# Fitting a helical minibinder to the sheet of a DUF6916 protein

An exposed β-sheet sets a binder an awkward chemical problem. On this target, a DUF6916 family protein from Undibacterium, aromatic and aliphatic side chains sit among serines, threonines and charged groups. A binder has to cover the greasy parts without leaving polar groups cut off from water and short of partners.

Target sequence: MTFTAAQFLPHVGSQFSIPFGDGLSLTLTLDDVKDSTTASSPHHFFSLNFSSNASTALPQGIYALQHASLATQEIFLVPFSKTERGVSYSATFSVEK

Starting minibinder, 85 residues: SKYKFIEKYLDDYDEGVYFLTEFLMKYGDLSEEEIIEAGVRFILILIIGPEKRKEVEKLLKNLPEEELEEIKEFVREIMEEIRNQ

Structure prediction before any mutation:
């Protein structure tokens, strides 16, 4: 199954989780979806912006993104903003059409 | 071109520049080193394809230094383009 930006749009505002070993997981809220796919590209290209209230920031890396309504997908997750209120992350998809 | 590795393995150079630019524009709070690390991984994911993205850390660990430095310089050049806008 090929994921697209449109498949994530209904889930803006909902919670996702990322397990990172040893029984821990991070809860993320999906804040925004940006679709940069070009018409001529053989790939869907889009990014997801997440936020977390946790004080601990995950390092950039590949993680399993989980949601009750979507198949689990491995994503490249990057923290891009850290404040007293939490951490913002970007996840990027480049998948064949 | 001075980016021989990237041009050889990246299917569409101009698309790669566009996507890397969009990717890097978010990094206001990261150090330059952290931004370069993210950009390198992003480029490698574009090269190896989405089905192999979980292998990117192994690829990076085994990448010859010359090719790694080429990718870093490519990322750095795009960062400078963003800063000059």
């Amino acid at each position: 199954m090929t994921f697209t930006a449109a498949q994530f749009l209904p889930h803006v505002g909902s919670q996702f989780s990322i397990p990172f070993g040893d029984g821990l997981s991070l809860t993320l809220t999906l804040d925004d979806v940006k679709d940069s796919t070009t018409a001529s590209s053989p790939h869907h290209f889009f990014s997801l912006n997440f936020s977390s209230n946790a004080s601990t920031a995950l390092p950039q890396g590949i993680y399993a993104l989980q949601h009750a309504s979507l198949a689990t997908q491995e994503i490249f997750l990057v923290p891009f903003s850290k404040t007293e209120r939490g951490v913002s992350y970007s996840a990027t998809f480049s998948v064949e059409k | 071109s001075k980016y021989k590795f990237i041009e050889k393995y990246l299917d569409d150079y101009d698309e790669g520049v566009y996507f890397l630019t969009e990717f890097l524009m978010k990094y206001g709070d990261l150090s330059e080193e952290e931004i370069i690390e993210a950009g390198v991984r992003f480029i490698l994911i574009l090269i190896i394809g989405p089905e192999k993205r979980k292998e990117v850390e192994k690829l990076l660990k085994n990448l010859p230094e010359e090719e790694l430095e080429e990718i870093k310089e490519f990322v750095r050049e795009i960062m400078e383009e963003i800063r000059n806008q």

Each step makes one or more substitutions in the running best, the top design up to that point. All structures here are computed, and every verdict on binding is a prediction drawn from a modelled interface, not a measurement.

## Helix 2 and the loop that follows

Step 1. What does F19H do in the binder's helix 2?

Result: Predicted affinity hardly moves, and F19 stays. Histidine lies against target F45 as phenylalanine does, suggesting that either ring serves here.

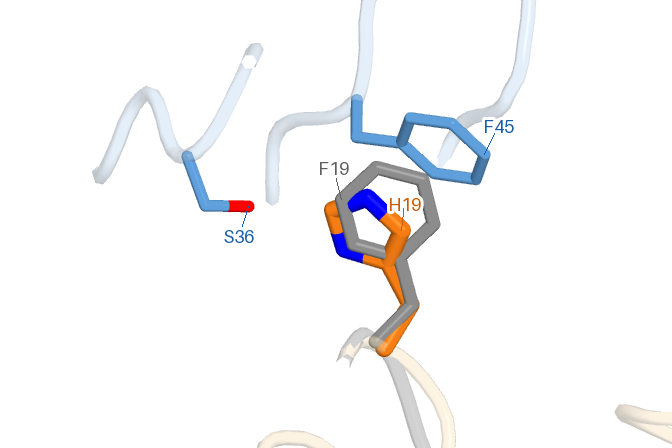
F19H beside target S36 and F45, with the old side chain gray, the new one orange and target residues blue. Throughout, dashed lines are the polar contacts of just the one model drawn; some don't hold up in repeat predictions, and the text doesn't count them.

Step 2. Does shortening an acid on the same helix, E15D, matter?

Result: Predicted binding is about the same, so E15 remains. Glutamate hydrogen-bonds to target T38 and S41, while aspartate keeps the S41 bond and gives up T38 at no apparent cost.

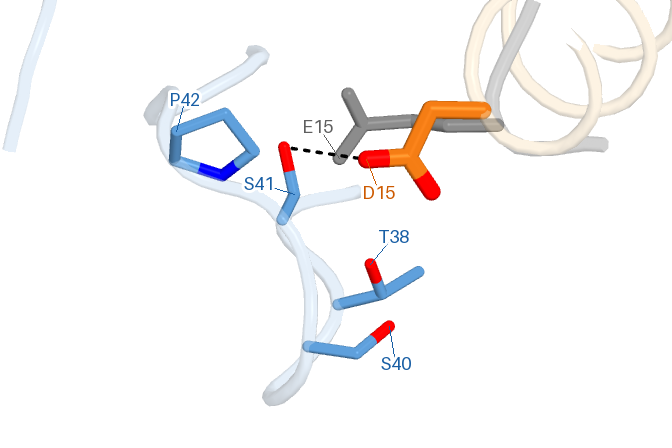
E15D with target T38, S40, S41 and P42.

Step 3. How does L30H fare in the loop after helix 2?

Result: It is predicted to impair binding and is dropped. The leucine only grazes target V78 and P79. With histidine the binder cannot be placed reliably, so the contacts offer no clear explanation.

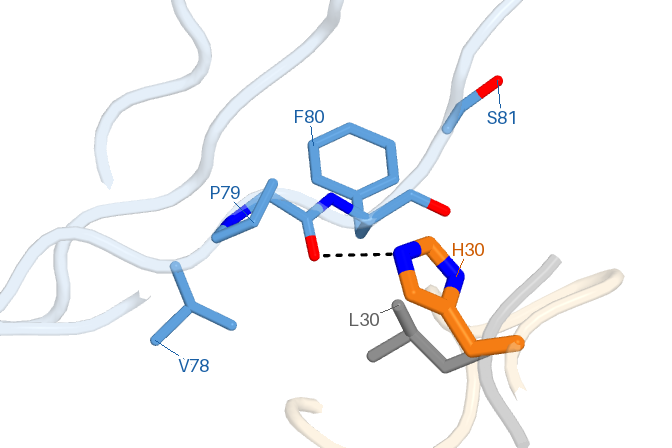
L30H near target V78, P79, F80 and S81.

Step 4. What about its neighbour, with D29I?

Result: Predicted affinity rises sharply, making this the running best. Aspartate hydrogen-bonds to target S81, whereas isoleucine rests against P79, F80 and S81. This stretch plausibly prefers a nonpolar cover to a charge that is costly to pull from water.

The binder also resettles. Its F23 moves from target F76 to F80, its L24 meets V78, and its A38 meets F76. Meanwhile, binder E15 loses target S41 and binder Y27 loses V78.

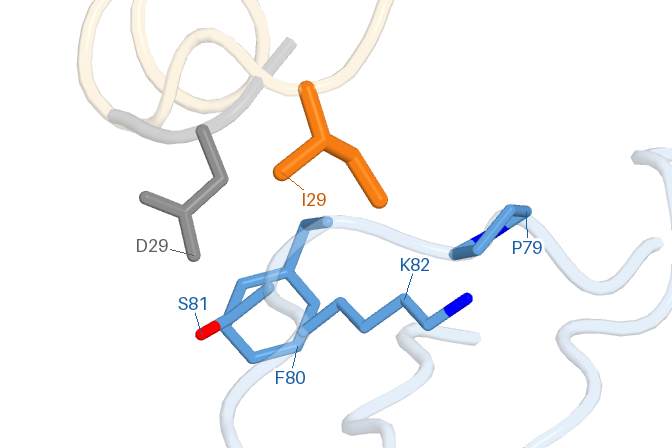
D29I with target P79, F80, S81 and K82.

## Across the face of the sheet

Step 5. What happens when D11K, F19H and R53I come together?

Result: The trio is predicted to improve binding, and all three are carried forward. On binder helix 4, R53 touches target I62, I75 and F93 and hydrogen-bonds to the E74 backbone. I53 sits against I62, E74 and I75, a reasonable match of aliphatic surfaces.

Binder H19 meets target F45, which F19 no longer touches steadily in this background, and loop position 11 has no lasting contact either way. Binder E15 gains a bond to target T38, while binder P50 leaves V95. No single substitution can take the credit.

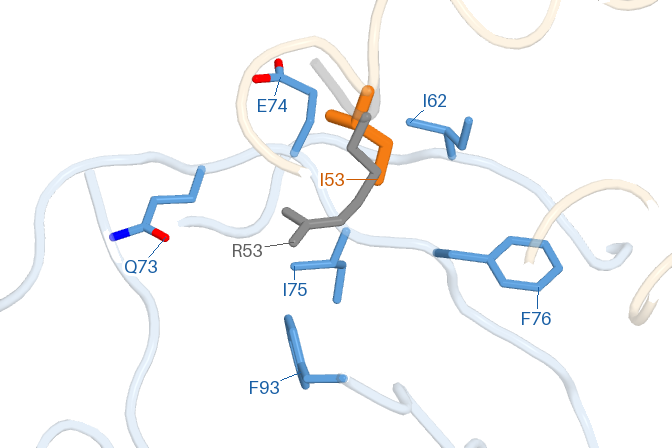
R53I among target I62, Q73, E74, I75, F76 and F93.

Step 6. How does helix 3 respond to R41L?

Result: Predicted affinity falls steeply, and R41 stays. Both side chains lie against target F76, but with leucine the binder shifts. Its F23 leaves target F80 and S90 for F76 and V78, its E15 loses T38, and its K26 bonds to N49. Arginine's length and flat, charged tip may suit the aromatic ring in a way leucine cannot copy.

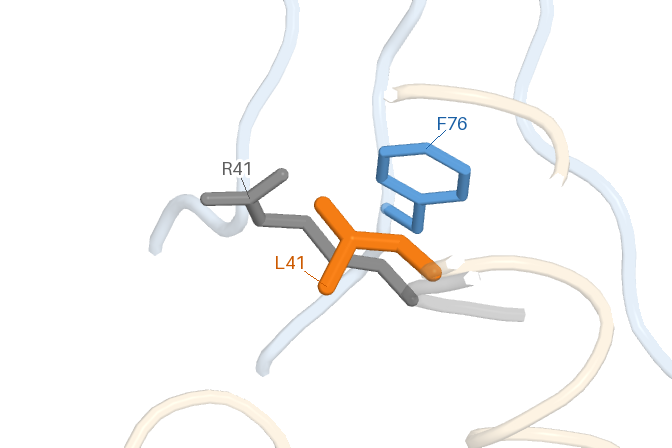
R41L beside target F76.

Step 7. What follows from E34M, earlier in helix 3?

Result: This is predicted to weaken binding greatly and is not kept. The backbone hydrogen bond with target Q60 survives, yet the binder moves. Its F23 again trades target F80 and S90 for F76, and its E15 loses T38. New contacts from binder Y18 to target T38 and binder K26 to S47 apparently do not compensate. The local contacts do not reveal why glutamate is preferred.

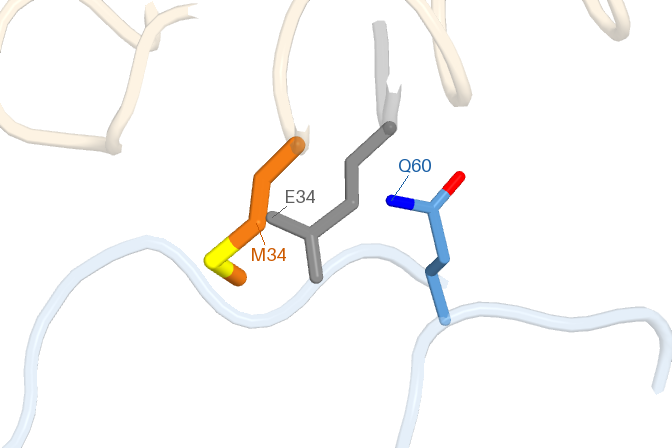
E34M beside target Q60.

Step 8. What does removing a hydroxyl from helix 2, Y27F, change?

Result: Predicted affinity drops a long way, so Y27 remains. Phenylalanine keeps the contact with target F80 and adds V78, but the binder slips, its F23 once more leaving F80 and S90. The hydroxyl may help set the binder's position, although it has no identified partner on the target.

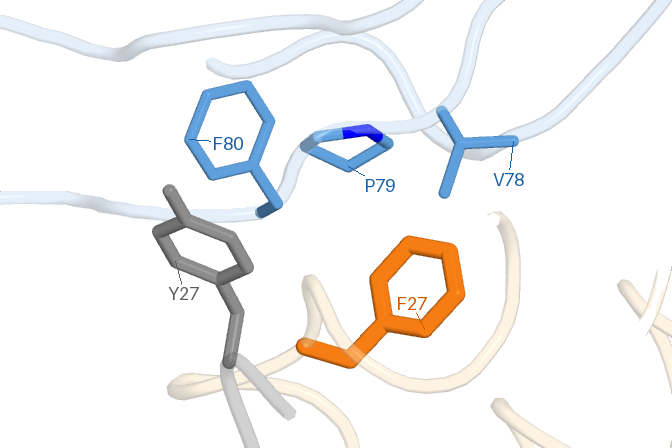
Y27F with target V78, P79 and F80.

Step 9. How do I29M, E34Y and F42L fare together, across the loop and helix 3?

Result: The combination is predicted to impair binding severely and is discarded. In the running best, binder I29 covers target F80 and S81, binder E34 has its backbone bond with Q60, and binder F42 spans T92, F93 and S94. The variant has no dependable placement, and the blame cannot be divided.

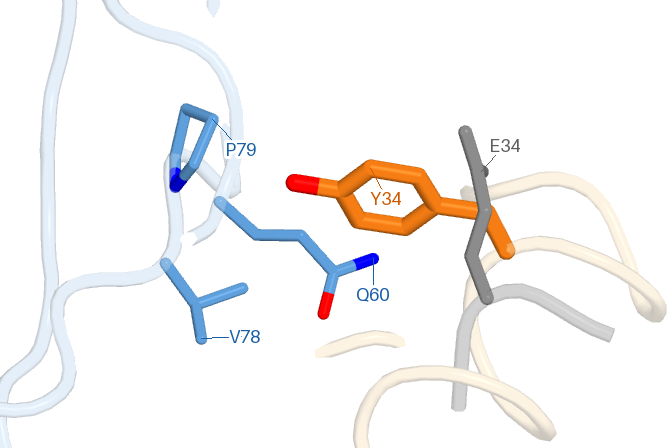
E34Y near target Q60, V78 and P79.

Step 10. What does F42K do by itself?

Result: A large fall in predicted affinity leaves F42 in place. Of the target stretch from T92 to S94, lysine reaches only T92. The binder shifts too, with its F23 again losing F80 and S90. A broad ring probably covers this strand better than a thin, charged chain.

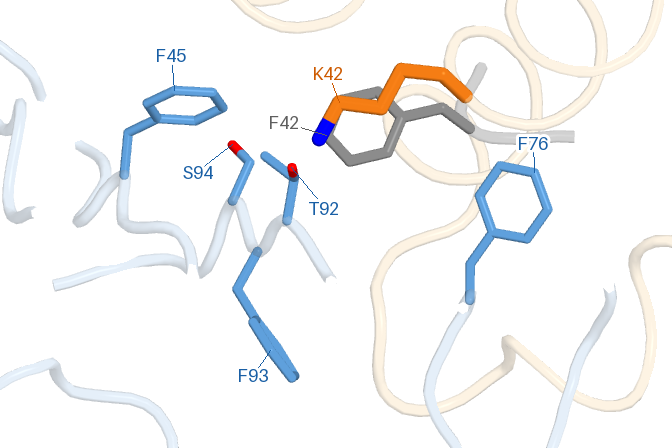
F42K among target F45, F76, T92, F93 and S94.

Step 11. Does moving a side-chain branch on helix 3, L46I, make a difference?

Result: Predicted binding is essentially level, and L46 is retained. Both isomers touch target S94, so this contact seems tolerant of the change in shape.

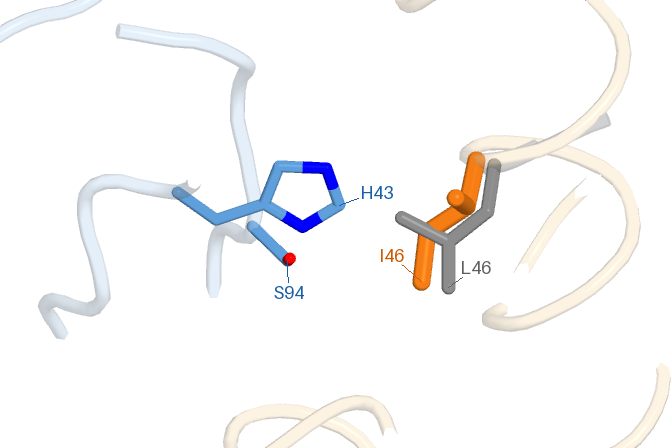
L46I with target H43 and S94.

Step 12. What comes of three nonpolar swaps, L24M, I29V and F42L?

Result: Together they are predicted to weaken binding markedly, and none is kept. Binder M24 still meets target V78, and binder V29 still meets F80 and S81. Binder L42, however, merely brushes T92, giving up F93 and S94. That makes position 42 a likely contributor, in line with F42K, though this step does not isolate it.

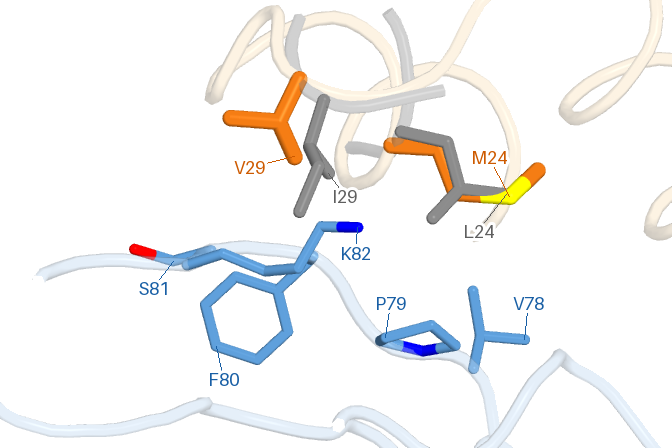
I29V and L24M with target V78, P79, F80, S81 and K82.

Step 13. And the combination of F23L, E34H and F42Y?

Result: Predicted affinity falls heavily, so the running best stands. The original residues engage target F80 and S90, Q60, and the T92 to S94 stretch, respectively. No trustworthy arrangement emerges for the variant, leaving open whether tyrosine alone would work at binder position 42.

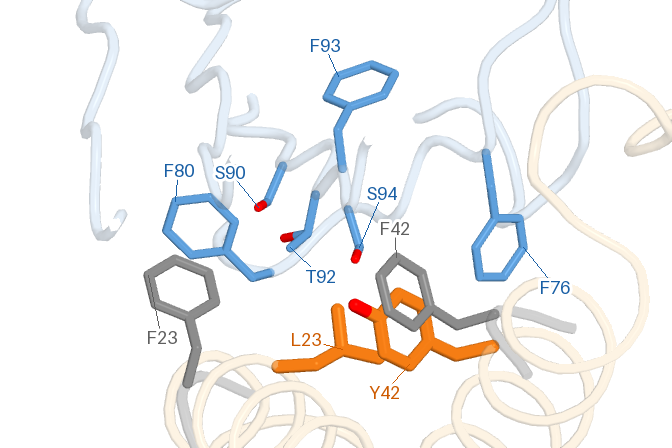
F42Y and F23L among target F76, F80, S90, T92, F93 and S94.

## The flanking loops and neighbouring helices

Step 14. What does D14P do in the loop before helix 2?

Result: It is predicted to strengthen binding and joins the running best. Aspartate hydrogen-bonds to target H43 and S94, while proline makes no lasting contact, and binder E15 also loses its bond to T38. The contacts therefore do not explain the gain. Proline may stiffen the entry to the helix, or the aspartate's bonds may not repay the cost of shedding water.

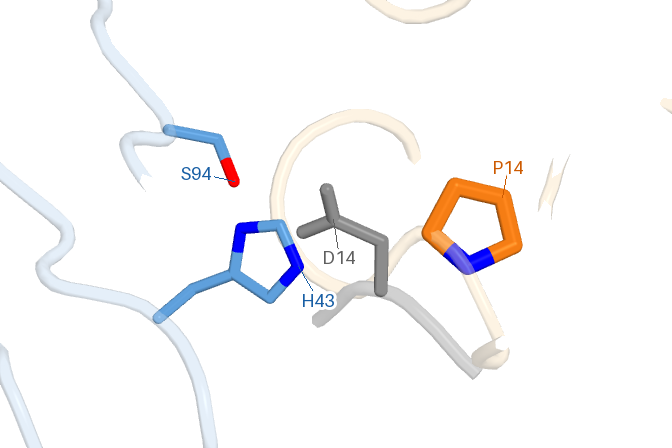
D14P near target H43 and S94.

Step 15. How does an aliphatic side chain, Y27L, fare on helix 2?

Result: Predicted binding is far weaker, and Y27 stays. Leucine still touches target F80, but binder I29 loses its own contact with that ring, while binder L20 picks up T92. Both Y27F and Y27L reach F80 and lack the hydroxyl, which suggests that tyrosine supplies more than nonpolar contact.

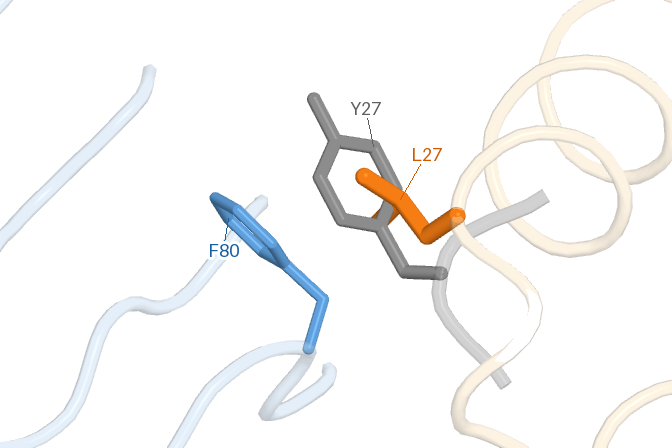
Y27L beside target F80.

Step 16. What is the effect of E51Q, which removes a charge from the loop before helix 4?

Result: Predicted affinity holds roughly steady, and E51 remains. Neither side chain engages the target consistently, which fits the lack of effect.

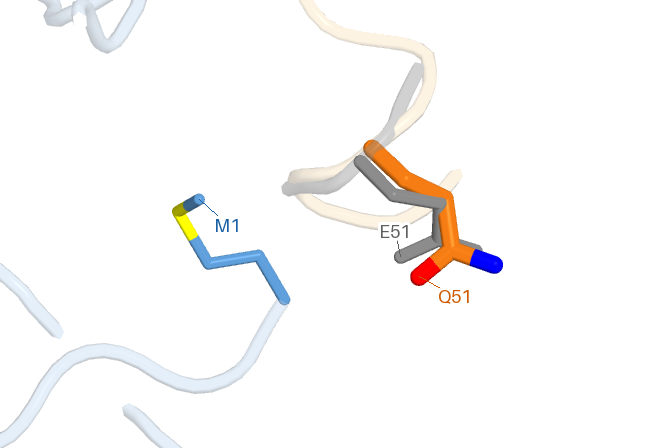
E51Q with target M1.

Step 17. What about E32D, near the start of helix 3?

Result: No real change in binding is predicted, so E32 is kept. The charge is conserved, and neither acid has a stable partner on the target.

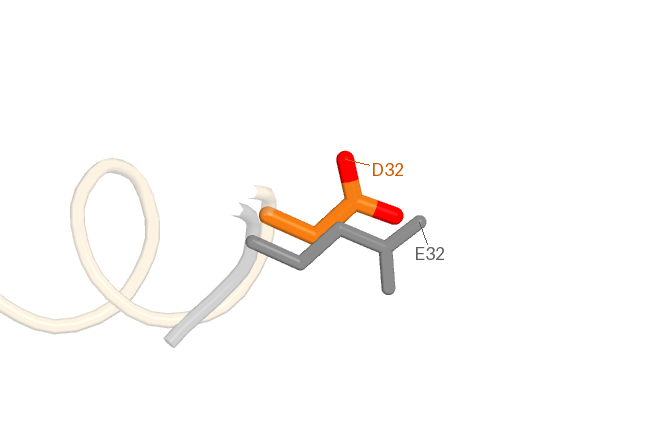
E32D, with no target residue close enough to be drawn.

Step 18. How does helix 3 take the larger, polar side chain of A38N?

Result: The substitution is predicted to impair binding greatly and is set aside. Alanine has a backbone hydrogen bond with target Q60 and nestles against F76. Asparagine also bonds to Q60 and touches F76, but binder E15 loses its bond to target S41, present in the running best, and binder V56 loses I62. Extra bulk in a tight spot may loosen the interface farther away.

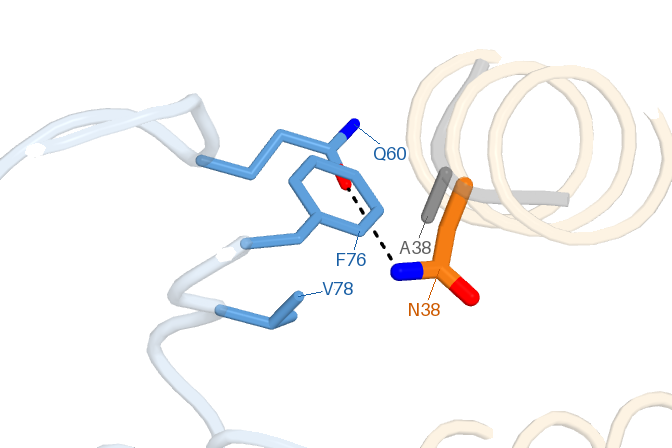
A38N with target Q60, F76 and V78.

Step 19. What does Y3F do near the binder's N-terminus?

Result: Predicted affinity is practically unchanged, and Y3 stays. Neither ring makes a sustained contact with the target, so this hydroxyl appears dispensable.

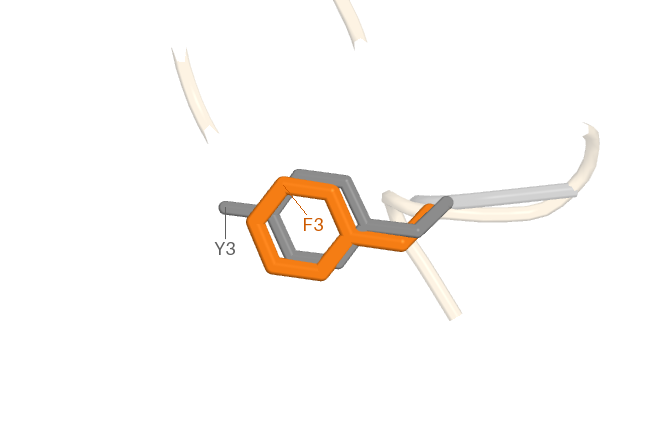
Y3F, with no target residue near enough to be shown.

## The whole interface

The overall best design is the one from step 14, carrying D11K, D14P, F19H, D29I and R53I. Its predicted binding is far stronger than that of the start, and its interface is modelled with confidence.

Final sequence: SKYKFIEKYLKDYPEGVYHLTEFLMKYGILSEEEIIEAGVRFILILIIGPEKIKEVEKLLKNLPEEELEEIKEFVREIMEEIRNQ

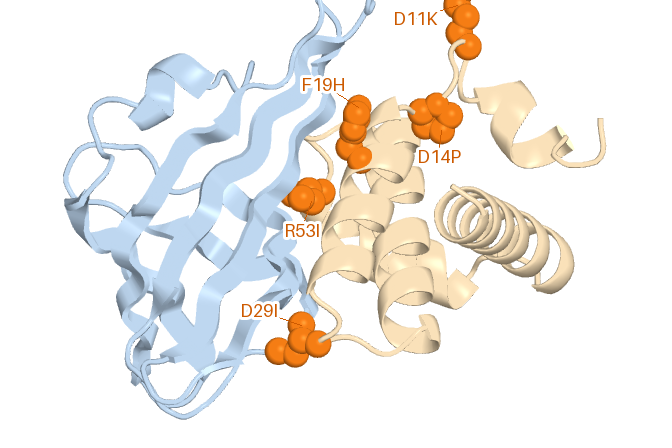
The final complex, with the target pale blue, the binder pale orange and side chains that differ from the start shown as orange spheres.

## What this target wants from a binder

The predictions favor nonpolar cover around target F80. Binder F23, Y27 and I29 gather at that ring, with binder L24 alongside on target V78. Isoleucine in place of aspartate at position 29 gives the clearest single gain, and position 27 prefers tyrosine to either phenylalanine or leucine.

On helix 3, binder A38, R41 and I45 surround target F76, while binder F42 lies over T92 and S94. The models favor a small side chain at 38, arginine at 41 and phenylalanine at 42. They also favor glutamate at 34, beside target Q60, for reasons that remain unclear.

Toward the edges, binder I53 and V56 cover target I62, binder K54 forms a salt bridge with E74, and binder E15 bonds to S41. Isoleucine at 53 is supported only as part of a group, while proline at 14 is favored without any steady contact. Conservative substitutions at binder positions 3, 15, 32, 46 and 51 make little predicted difference.

The predictions argue against histidine at binder position 30, asparagine at 38, lysine at 42, and the assumption that greasier is always better, as R41L and E34M show. Several of the large predicted losses keep their local contact while binder F23 slides off target F80 and S90, so judge a substitution by how the whole binder sits afterward.